Designing an antibody Fv against a PIN domain-containing protein

The target was a PIN domain-containing protein from Alcaligenaceae: MIYMLDTNAVSNAAMNRGKVRETMLGHSPSNIFVSNIVLAELMYGFAKKSRPTLQATAEALLSTMTVLDWDDSVSDVYPAFRVGIEAKGRSLSYMDMLIAAHAHSIGAILVSSDAGMHNALADNVVDWY

The starting antibody had a heavy chain (HC) and a light chain (LC), each numbered sequentially: VH: QVQLVQSGAEVAKPGTSVKLSCKASGYAFSQKFYQWVKQRPGQGLEWIGTILGNREFTGYAQKFQGKATLTADKSSKTVYMHLSSLASEDSAVYYCARLVFNSPDDMEYWGQGTSVTVSS VL: DIVMTQSHLSMSTSLGDPVSITCKASQDIEEDLAWYQQKPGQSPRRLIYSASNRDIGVPDRFTGSGAGTDFTFTISSVQAEDLAVYYCQQEDVRLSTFGGGTKLEIK

Co-folded model of the target and the binder:
């Protein structure tokens, strides 16, 4: 299995909350991915509120993973992906939809504790908390 | 429908190089993972390496580091493998395959293979 | 590199009989294991992924089991078209390895 972490999953791993860090470290780092959208959200959070020790920890964890760019190949699948979710009467915020589509595009399981993500993605999401 | 069409057979002299191609048709080329696999006559499968179609990710077996280089071109939907410093042990059939990790609606597709013969 | 060991290079069986092929990893790979079938003159075909999930169109006589280091591939009732070489592969995308293969033959 390959995995893609959402923003909260990376933050929880960095803060060592729940079992997220333990579970992440139990998998091969080669099979763990992060969207550059998640990277942008994390860096925004640190720019908004200075947390230098937490930021260093998050950056150290991210250095063990592969950060992938959200590019036009994700754009190619995003319309059908979003229509499919909306056809089931489900919704995500725009940012969460971009992240979910990115995981879908590479065939990864999304790592998220967000109830909205679990409702939208069903078997294609896991909670490591 | 994904299809992988590999380039034709190669005959090469020792010490030269060859570049094999694997053209994908169908969806989502650049965010899909592709693997390359070697098989000598009468031998088993050897994993060479994996590339993500957008070239952000590569991995190689230690045996093939310095021997094989994987690249991709999104505009032509083609993955390439360059083999350098050819020797007799490089004579084999080389397969490309599109990997699928977690999708009940998608299957792993393999190319037909490309034969490489290194002869003096 | 993770070494994948298939202890039998070949196995003989009778049509209709069950057969099991084993694969051992040199370290814990959880469930990240695939099984492949290769018939003479053909490209490999993945039958099982993530240790136990059948790929699309794979008959249910083919099953996989195991986790950690010990994995088993089973054909519940061997048919003539099942005569092939079977390979395990550990599914690390950056550094994968195949087992040596097990050839299935009919007595």
């Amino acid at each position: 299995m390959i995995y893609m972490l959402d923003t909260n999953a990376v933050s929880n791993a960095a803060m060592n909350r729940g079992k997220v860090r333990e579970t992440m470290l139990g998998h091969s780092p080669s099979n763990i991915f992060v969207s550059n959208i998640v990277l942008a959200e994390l860096m925004y959070g640190f720019a908004k509120k200075s947390r230098p020790t937490l930021q260093a920890t998050a950056e150290a964890l991210l250095s063990t993973m592969t950060v992938l760019d959200w590019d036009d190949s994700v754009s190619d699948v995003y319309p059908a992906f979003r229509v499919g979710i909306e056809a089931k009467g489900r919704s995500l915020s725009y940012m969460d939809m971009l992240i979910a589509a990115h995981a879908h595009s590479i065939g990864a399981i999304l790592v998220s504790s967000d109830a909205g993500m679990h409702n939208a993605l069903a078997d294609n999401v896991v909670d490591w908390y | 429908q994904v299809q992988l069409v590999q380039s034709g057979a190669e005959v090469a002299k020792p010490g030269t190089s060859v570049k094999l191609s694997c053209k994908a048709s169908g969806y989502a080329f650049s965010q899909k993972f592709y693997q390359w696999v070697k098989q000598r006559p009468g031998q088993g499968l050897e994993w060479i390496g994996t590339i993500l179609g957008n070239r952000e990710f590569t991995g190689y077996a230690q045996k093939f580091q310095g021997k094989a280089t994987l690249t991709a071109d999104k505009s032509s939907k083609t993955v390439y493998m360059h083999l350098s410093s050819l020797a007799s042990e490089d004579s084999a059939v080389y397969y490309c395959a599109r990997l699928v990790f977690n999708s009940p609606d998608d299957m792993e597709y393999w190319g037909q293979g490309t034969s490489v013969t290194v002869s003096s | 590199d993770i070494v994948m060991t298939q202890s039998h290079l070949s196995m003989s069986t009778s049509l209709g009989d069950p057969v099991s092929i084993t694969c051992k990893a040199s370290q814990d790979i959880e469930e990240d294991l695939a099984w492949y079938q290769q018939k003479p003159g053909q490209s490999p075909r993945r039958l099982i992924y993530s240790a136990s999930n059948r790929d699309i169109g794979v008959p249910d006589r083919f099953t996989g089991s195991g986790a950690g280091t010990d994995f088993t591939f089973t054909i519940s009732s061997v048919q003539a078209e099942d005569l092939a070489v079977y390979y395990c592969q550990q599914e690390d995308v950056r550094l994968s390895t195949f087992g040596g293969g097990t050839k299935l033959e009919i007595k």

Every structure and binding effect described here came from computation rather than experiment.

The first round changed HC F to L at position 101, in CDR-H3, and the model rated the antibody far less likely to bind. The phenylalanine had rested against target I2, whereas with leucine no reliable complex could be predicted. That suggested the aromatic ring mattered, and the starting design remained the parent sequence.

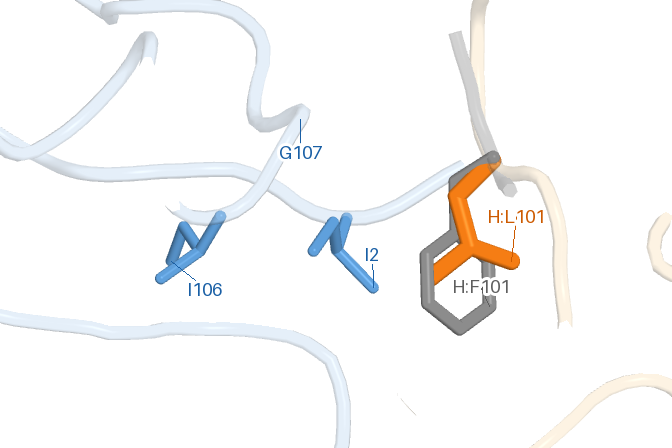
HC F to L at position 101 is shown near target I2, I106 and G107, with the old side chain gray, the new one orange and target residues blue. Dashes in these pictures mark polar contacts in a single prediction; some don't hold up in repeat predictions, and the text doesn't count them.

Next came HC E to Q at position 56, in CDR-H2, which made predicted binding far more likely. Glutamate had lain against target L68 and D69 and hydrogen-bonded to the D69 backbone, placing its negative charge beside another. Glutamine kept those contacts and added a hydrogen bond to the D69 side chain. A neutral amide of similar shape probably turned repulsion into attraction. This became the parent sequence.

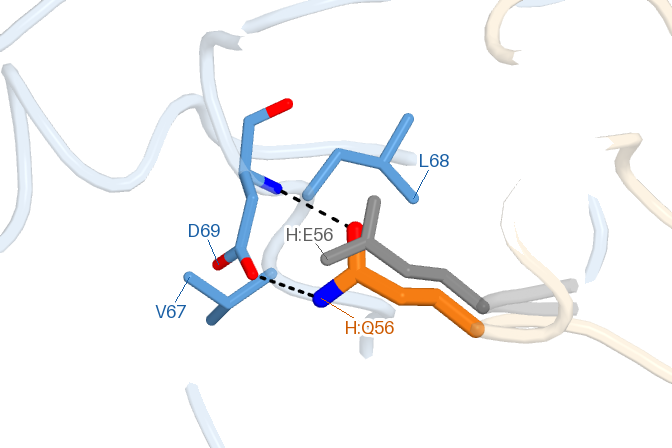
HC E to Q at position 56 is shown beside target V67, L68 and D69.

With LC V to L at position 93, in CDR-L3, the antibody was more likely to bind, by the model. The backbone hydrogen bond to target N31 survived, and the longer side chain reached target I2 and F33, presumably covering more of these hydrophobic strand residues. LC R94 also gained contact with target S30. The mutation was carried forward.

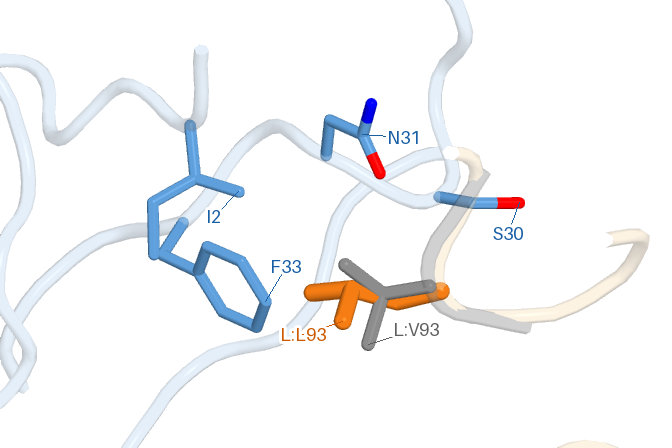
LC V to L at position 93 is shown with target I2, S30, N31 and F33.

The fourth round combined HC S to Y at position 30, HC Q to R at position 56 and LC R to K at position 94, and modelled binding became far less likely. In CDR-H1, tyrosine traded serine's hydrogen bonds to target D71 and S73 for contact with target D76 and V77, while neighboring HC Q31 lost target D71 and V74. Arginine replaced glutamine's contacts with a salt bridge to target D69, and lysine gave up the hydrogen bond to target T66. The new salt bridge apparently could not offset the losses, though no single mutation could be blamed. None was kept.

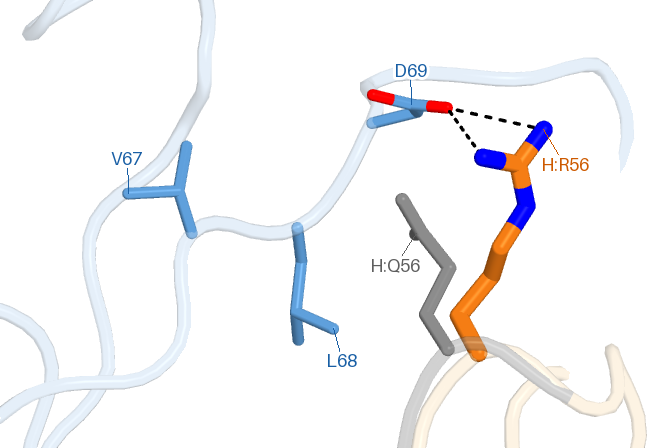
HC Q to R at position 56 is shown beside target V67, L68 and D69.

Then HC A to G at position 28 and HC S to G at position 30 together raised the predicted likelihood of binding. Position 28 only grazed the target before and after. HC G30 lost serine's side-chain hydrogen bonds but retained the backbone one to target S73. Nearby, HC Y27 met target D76, while HC N54 gained a hydrogen bond and HC K74 a salt bridge to target D71. Small, flexible glycines may have let CDR-H1 settle against the target helix. Both entered the parent sequence, their separate contributions unknown.

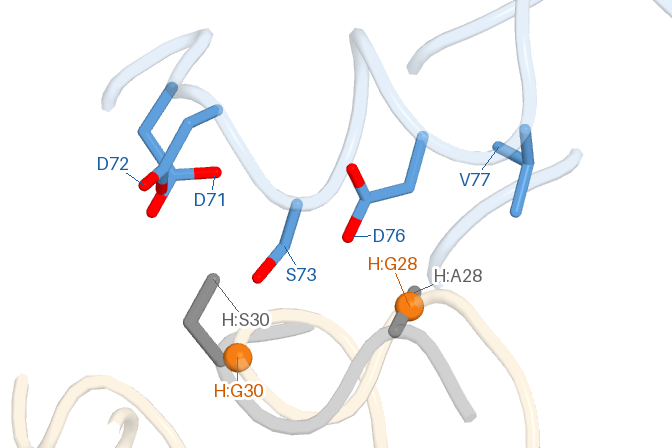
HC A to G at position 28 and S to G at position 30 are shown with target D71, S73, D76 and V77.

Changing HC Q to V at position 31, in CDR-H1, left the antibody about as likely to bind in the model. Glutamine had hydrogen-bonded to target D71, H102 and the D69 backbone. Valine lost these bonds but still touched target S73, V74 and S105. New hydrogen bonds from HC Q56 and K74 may have compensated. The parent sequence kept glutamine.

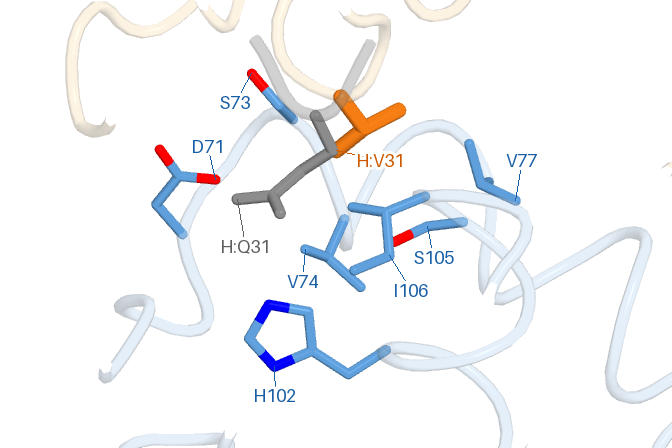
HC Q to V at position 31 is shown among target D71, S73, V74, H102 and S105.

The seventh round, LC E to N at position 91 in CDR-L3, made little difference to the computed chance of binding. Both residues hydrogen-bonded to target N31 through their own backbone, which plausibly explained the tolerance. The mutation was set aside.

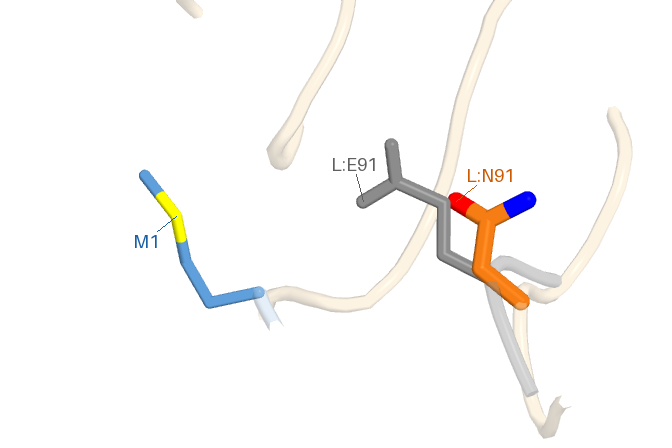
LC E to N at position 91 is shown near target M1.

After HC F to I at position 57, in CDR-H2, the model judged binding far less likely. The ring had sat against target F33 and T66, while isoleucine only brushed target T66 and L68. Several CDR-H1 contacts also disappeared, although HC R55 gained a salt bridge to target D69. The shorter, branched side chain seemed unable to cover the same surface, so phenylalanine stayed.

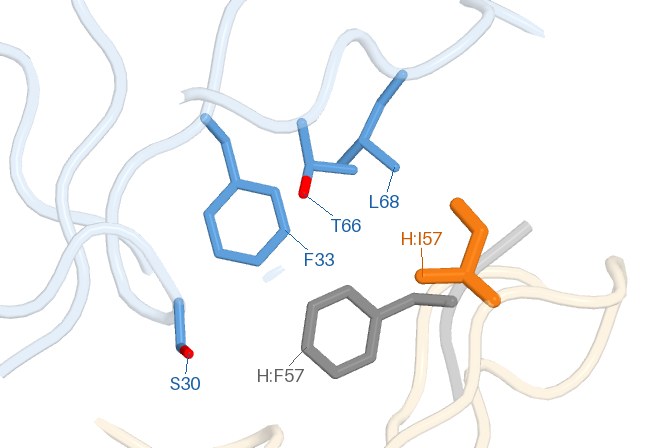
HC F to I at position 57 is shown with target F33, T66 and L68.

The ninth round tried HC G to Y at position 30 alone, and the predicted likelihood of binding fell sharply. Tyrosine leaned on target S73 without glycine's backbone hydrogen bond, and HC Q31 lost its hold on target D69, D71 and V74. This echoed the fourth round, suggesting that bulk here displaced the neighboring residue. Glycine was retained.

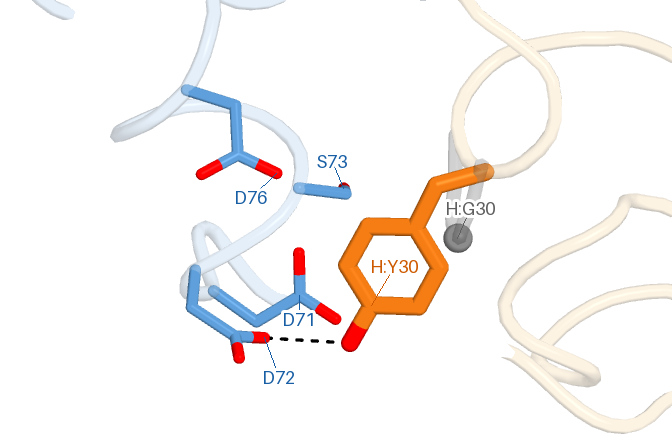
HC G to Y at position 30 is shown beside target D71, D72, S73 and D76.

A combination followed, HC R to E at position 55, LC E to L at position 30 and LC L to N at position 95, giving a design more likely to bind, by the model. LC position 30, in CDR-L1, touched target H27 with either side chain, and the other two positions had no persistent target contact before or after. The contacts did not explain the gain. All three mutations joined the parent sequence.

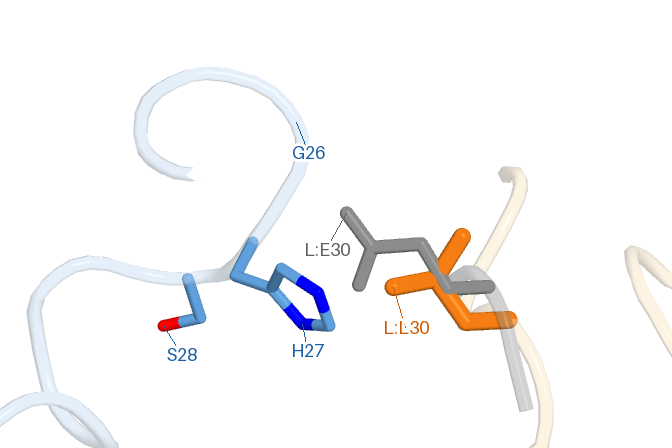
LC E to L at position 30 is shown near target G26, H27 and S28.

With HC F to Y at position 101, predicted binding was about as likely as before. Tyrosine preserved the contact with target I2, consistent with an aromatic ring suiting this site, while HC N102 moved its hydrogen bond from target N124 to the target G107 backbone. The parent sequence was unchanged.

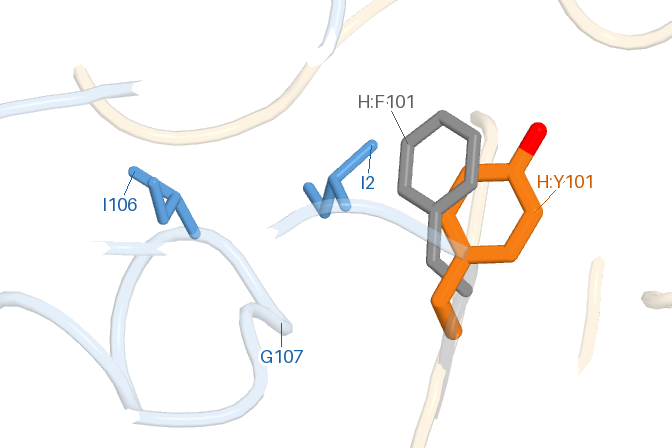
HC F to Y at position 101 is shown near target I2, I106 and G107.

The twelfth round joined HC Q to I at position 31, HC F to L at position 101 and HC N to G at position 102, and the model found binding far less likely. Isoleucine lay against the target helices without glutamine's hydrogen bonds, leucine still touched target I2, and glycine lost the bond to target N124. HC G30 and K32 lost hydrogen bonds too. Leucine was a suspect, given the first round, but its share could not be separated here. The set was dropped.

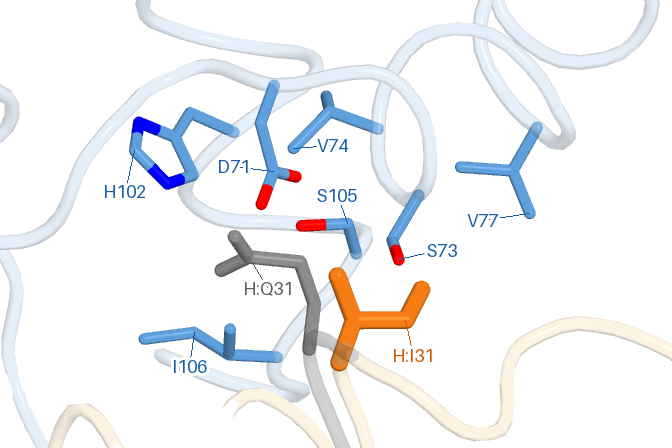
HC Q to I at position 31 is shown among target S73, V74, V77 and S105.

Mutating HC F to L at position 33, in CDR-H1, left the modelled likelihood of binding roughly level. Phenylalanine had contacted target I2 and F33, whereas leucine met target I106, as HC L52 now did too. One hydrophobic contact apparently stood in for another. The mutation was not adopted.

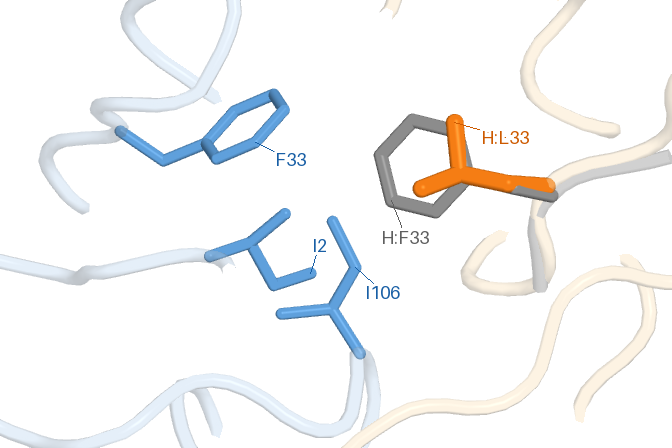
HC F to L at position 33 is shown with target I2, F33 and I106.

Next, HC N to R at position 102, in CDR-H3, gave an antibody about equally likely to bind, by the model. Arginine kept the hydrogen bond to target N124 and added packing against target M1, I109 and N124. The cost of ordering a long side chain perhaps cancelled any benefit, and asparagine stayed.

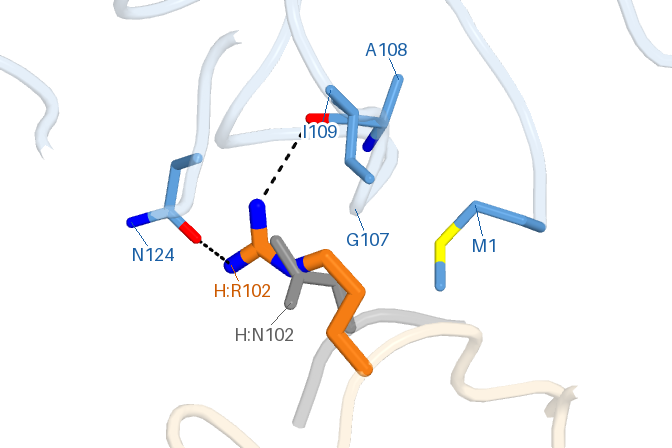
HC N to R at position 102 is shown beside target M1, I109 and N124.

At the same site, HC N to Q at position 102 produced no clear change in the predicted chance of binding. Glutamine exchanged the bond to target N124 for one to the target G107 backbone and touched target I109. The site seemed to accept several polar arrangements, and the parent sequence stood.

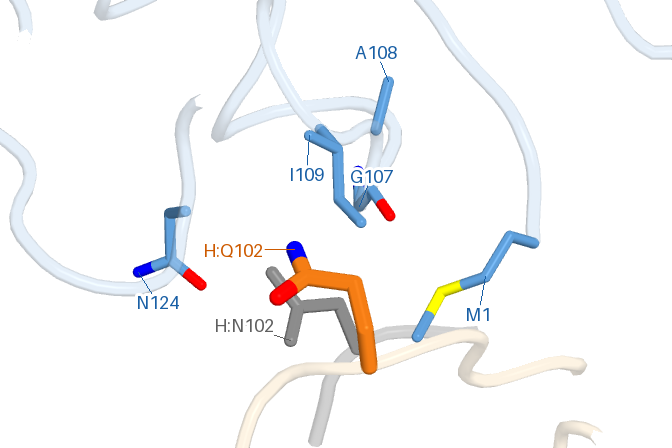
HC N to Q at position 102 is shown beside target G107, I109 and N124.

The sixteenth round changed HC G to A at position 30, making binding less likely in the model. Alanine merely skimmed target S73 and lost the backbone hydrogen bond. HC Q31 also lost bonds to target D69 and H102, and HC K32 to target S105. Even a methyl group appeared to disturb the loop, so glycine remained.

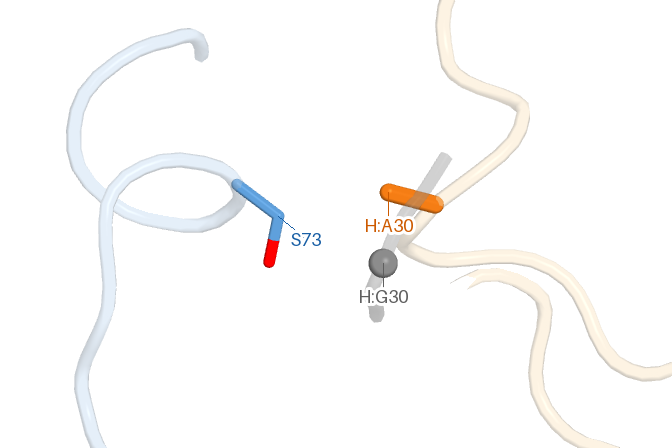
HC G to A at position 30 is shown next to target S73.

The best design overall was the parent sequence from the tenth round, with a confidently predicted interface, and by the model it was far more likely to bind than the start. It carried HC G28, G30, E55 and Q56, with LC L30, L93 and N95: VH: QVQLVQSGAEVAKPGTSVKLSCKASGYGFGQKFYQWVKQRPGQGLEWIGTILGNEQFTGYAQKFQGKATLTADKSSKTVYMHLSSLASEDSAVYYCARLVFNSPDDMEYWGQGTSVTVSS VL: DIVMTQSHLSMSTSLGDPVSITCKASQDILEDLAWYQQKPGQSPRRLIYSASNRDIGVPDRFTGSGAGTDFTFTISSVQAEDLAVYYCQQEDLRNSTFGGGTKLEIK

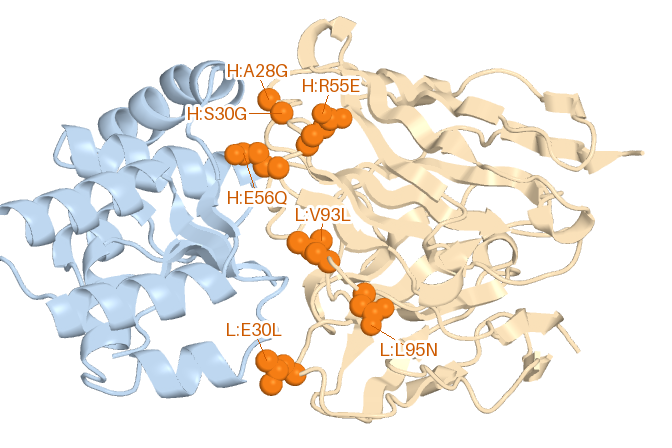
The whole final complex is shown with the target pale blue, the antibody pale orange and side chains that differ from the start as orange spheres.

Taken together, the predictions favored hydrophobic cover over the target strands around I2, F33 and T66, with phenylalanine at HC 57, an aromatic ring at HC 101 and leucine at LC 93. HC 33 accepted phenylalanine or leucine. Beside target D69 they favored neutral glutamine at HC 56, and against target S73 they favored glycine at HC 30, which arrived with glycine at HC 28. Salt bridges from HC K74 to target D71 and D72, and hydrogen bonds from LC D32, D92 and R94, supported the modelled interface, though none of these residues was mutated alone.

The predictions tolerated valine at HC 31, asparagine at LC 91 and longer polar side chains at HC 102, where extra contacts brought no clear gain. What they disfavored was a negative charge at HC 56, alanine or especially tyrosine at HC 30, and a branched aliphatic side chain in place of the ring at HC 57 or HC 101.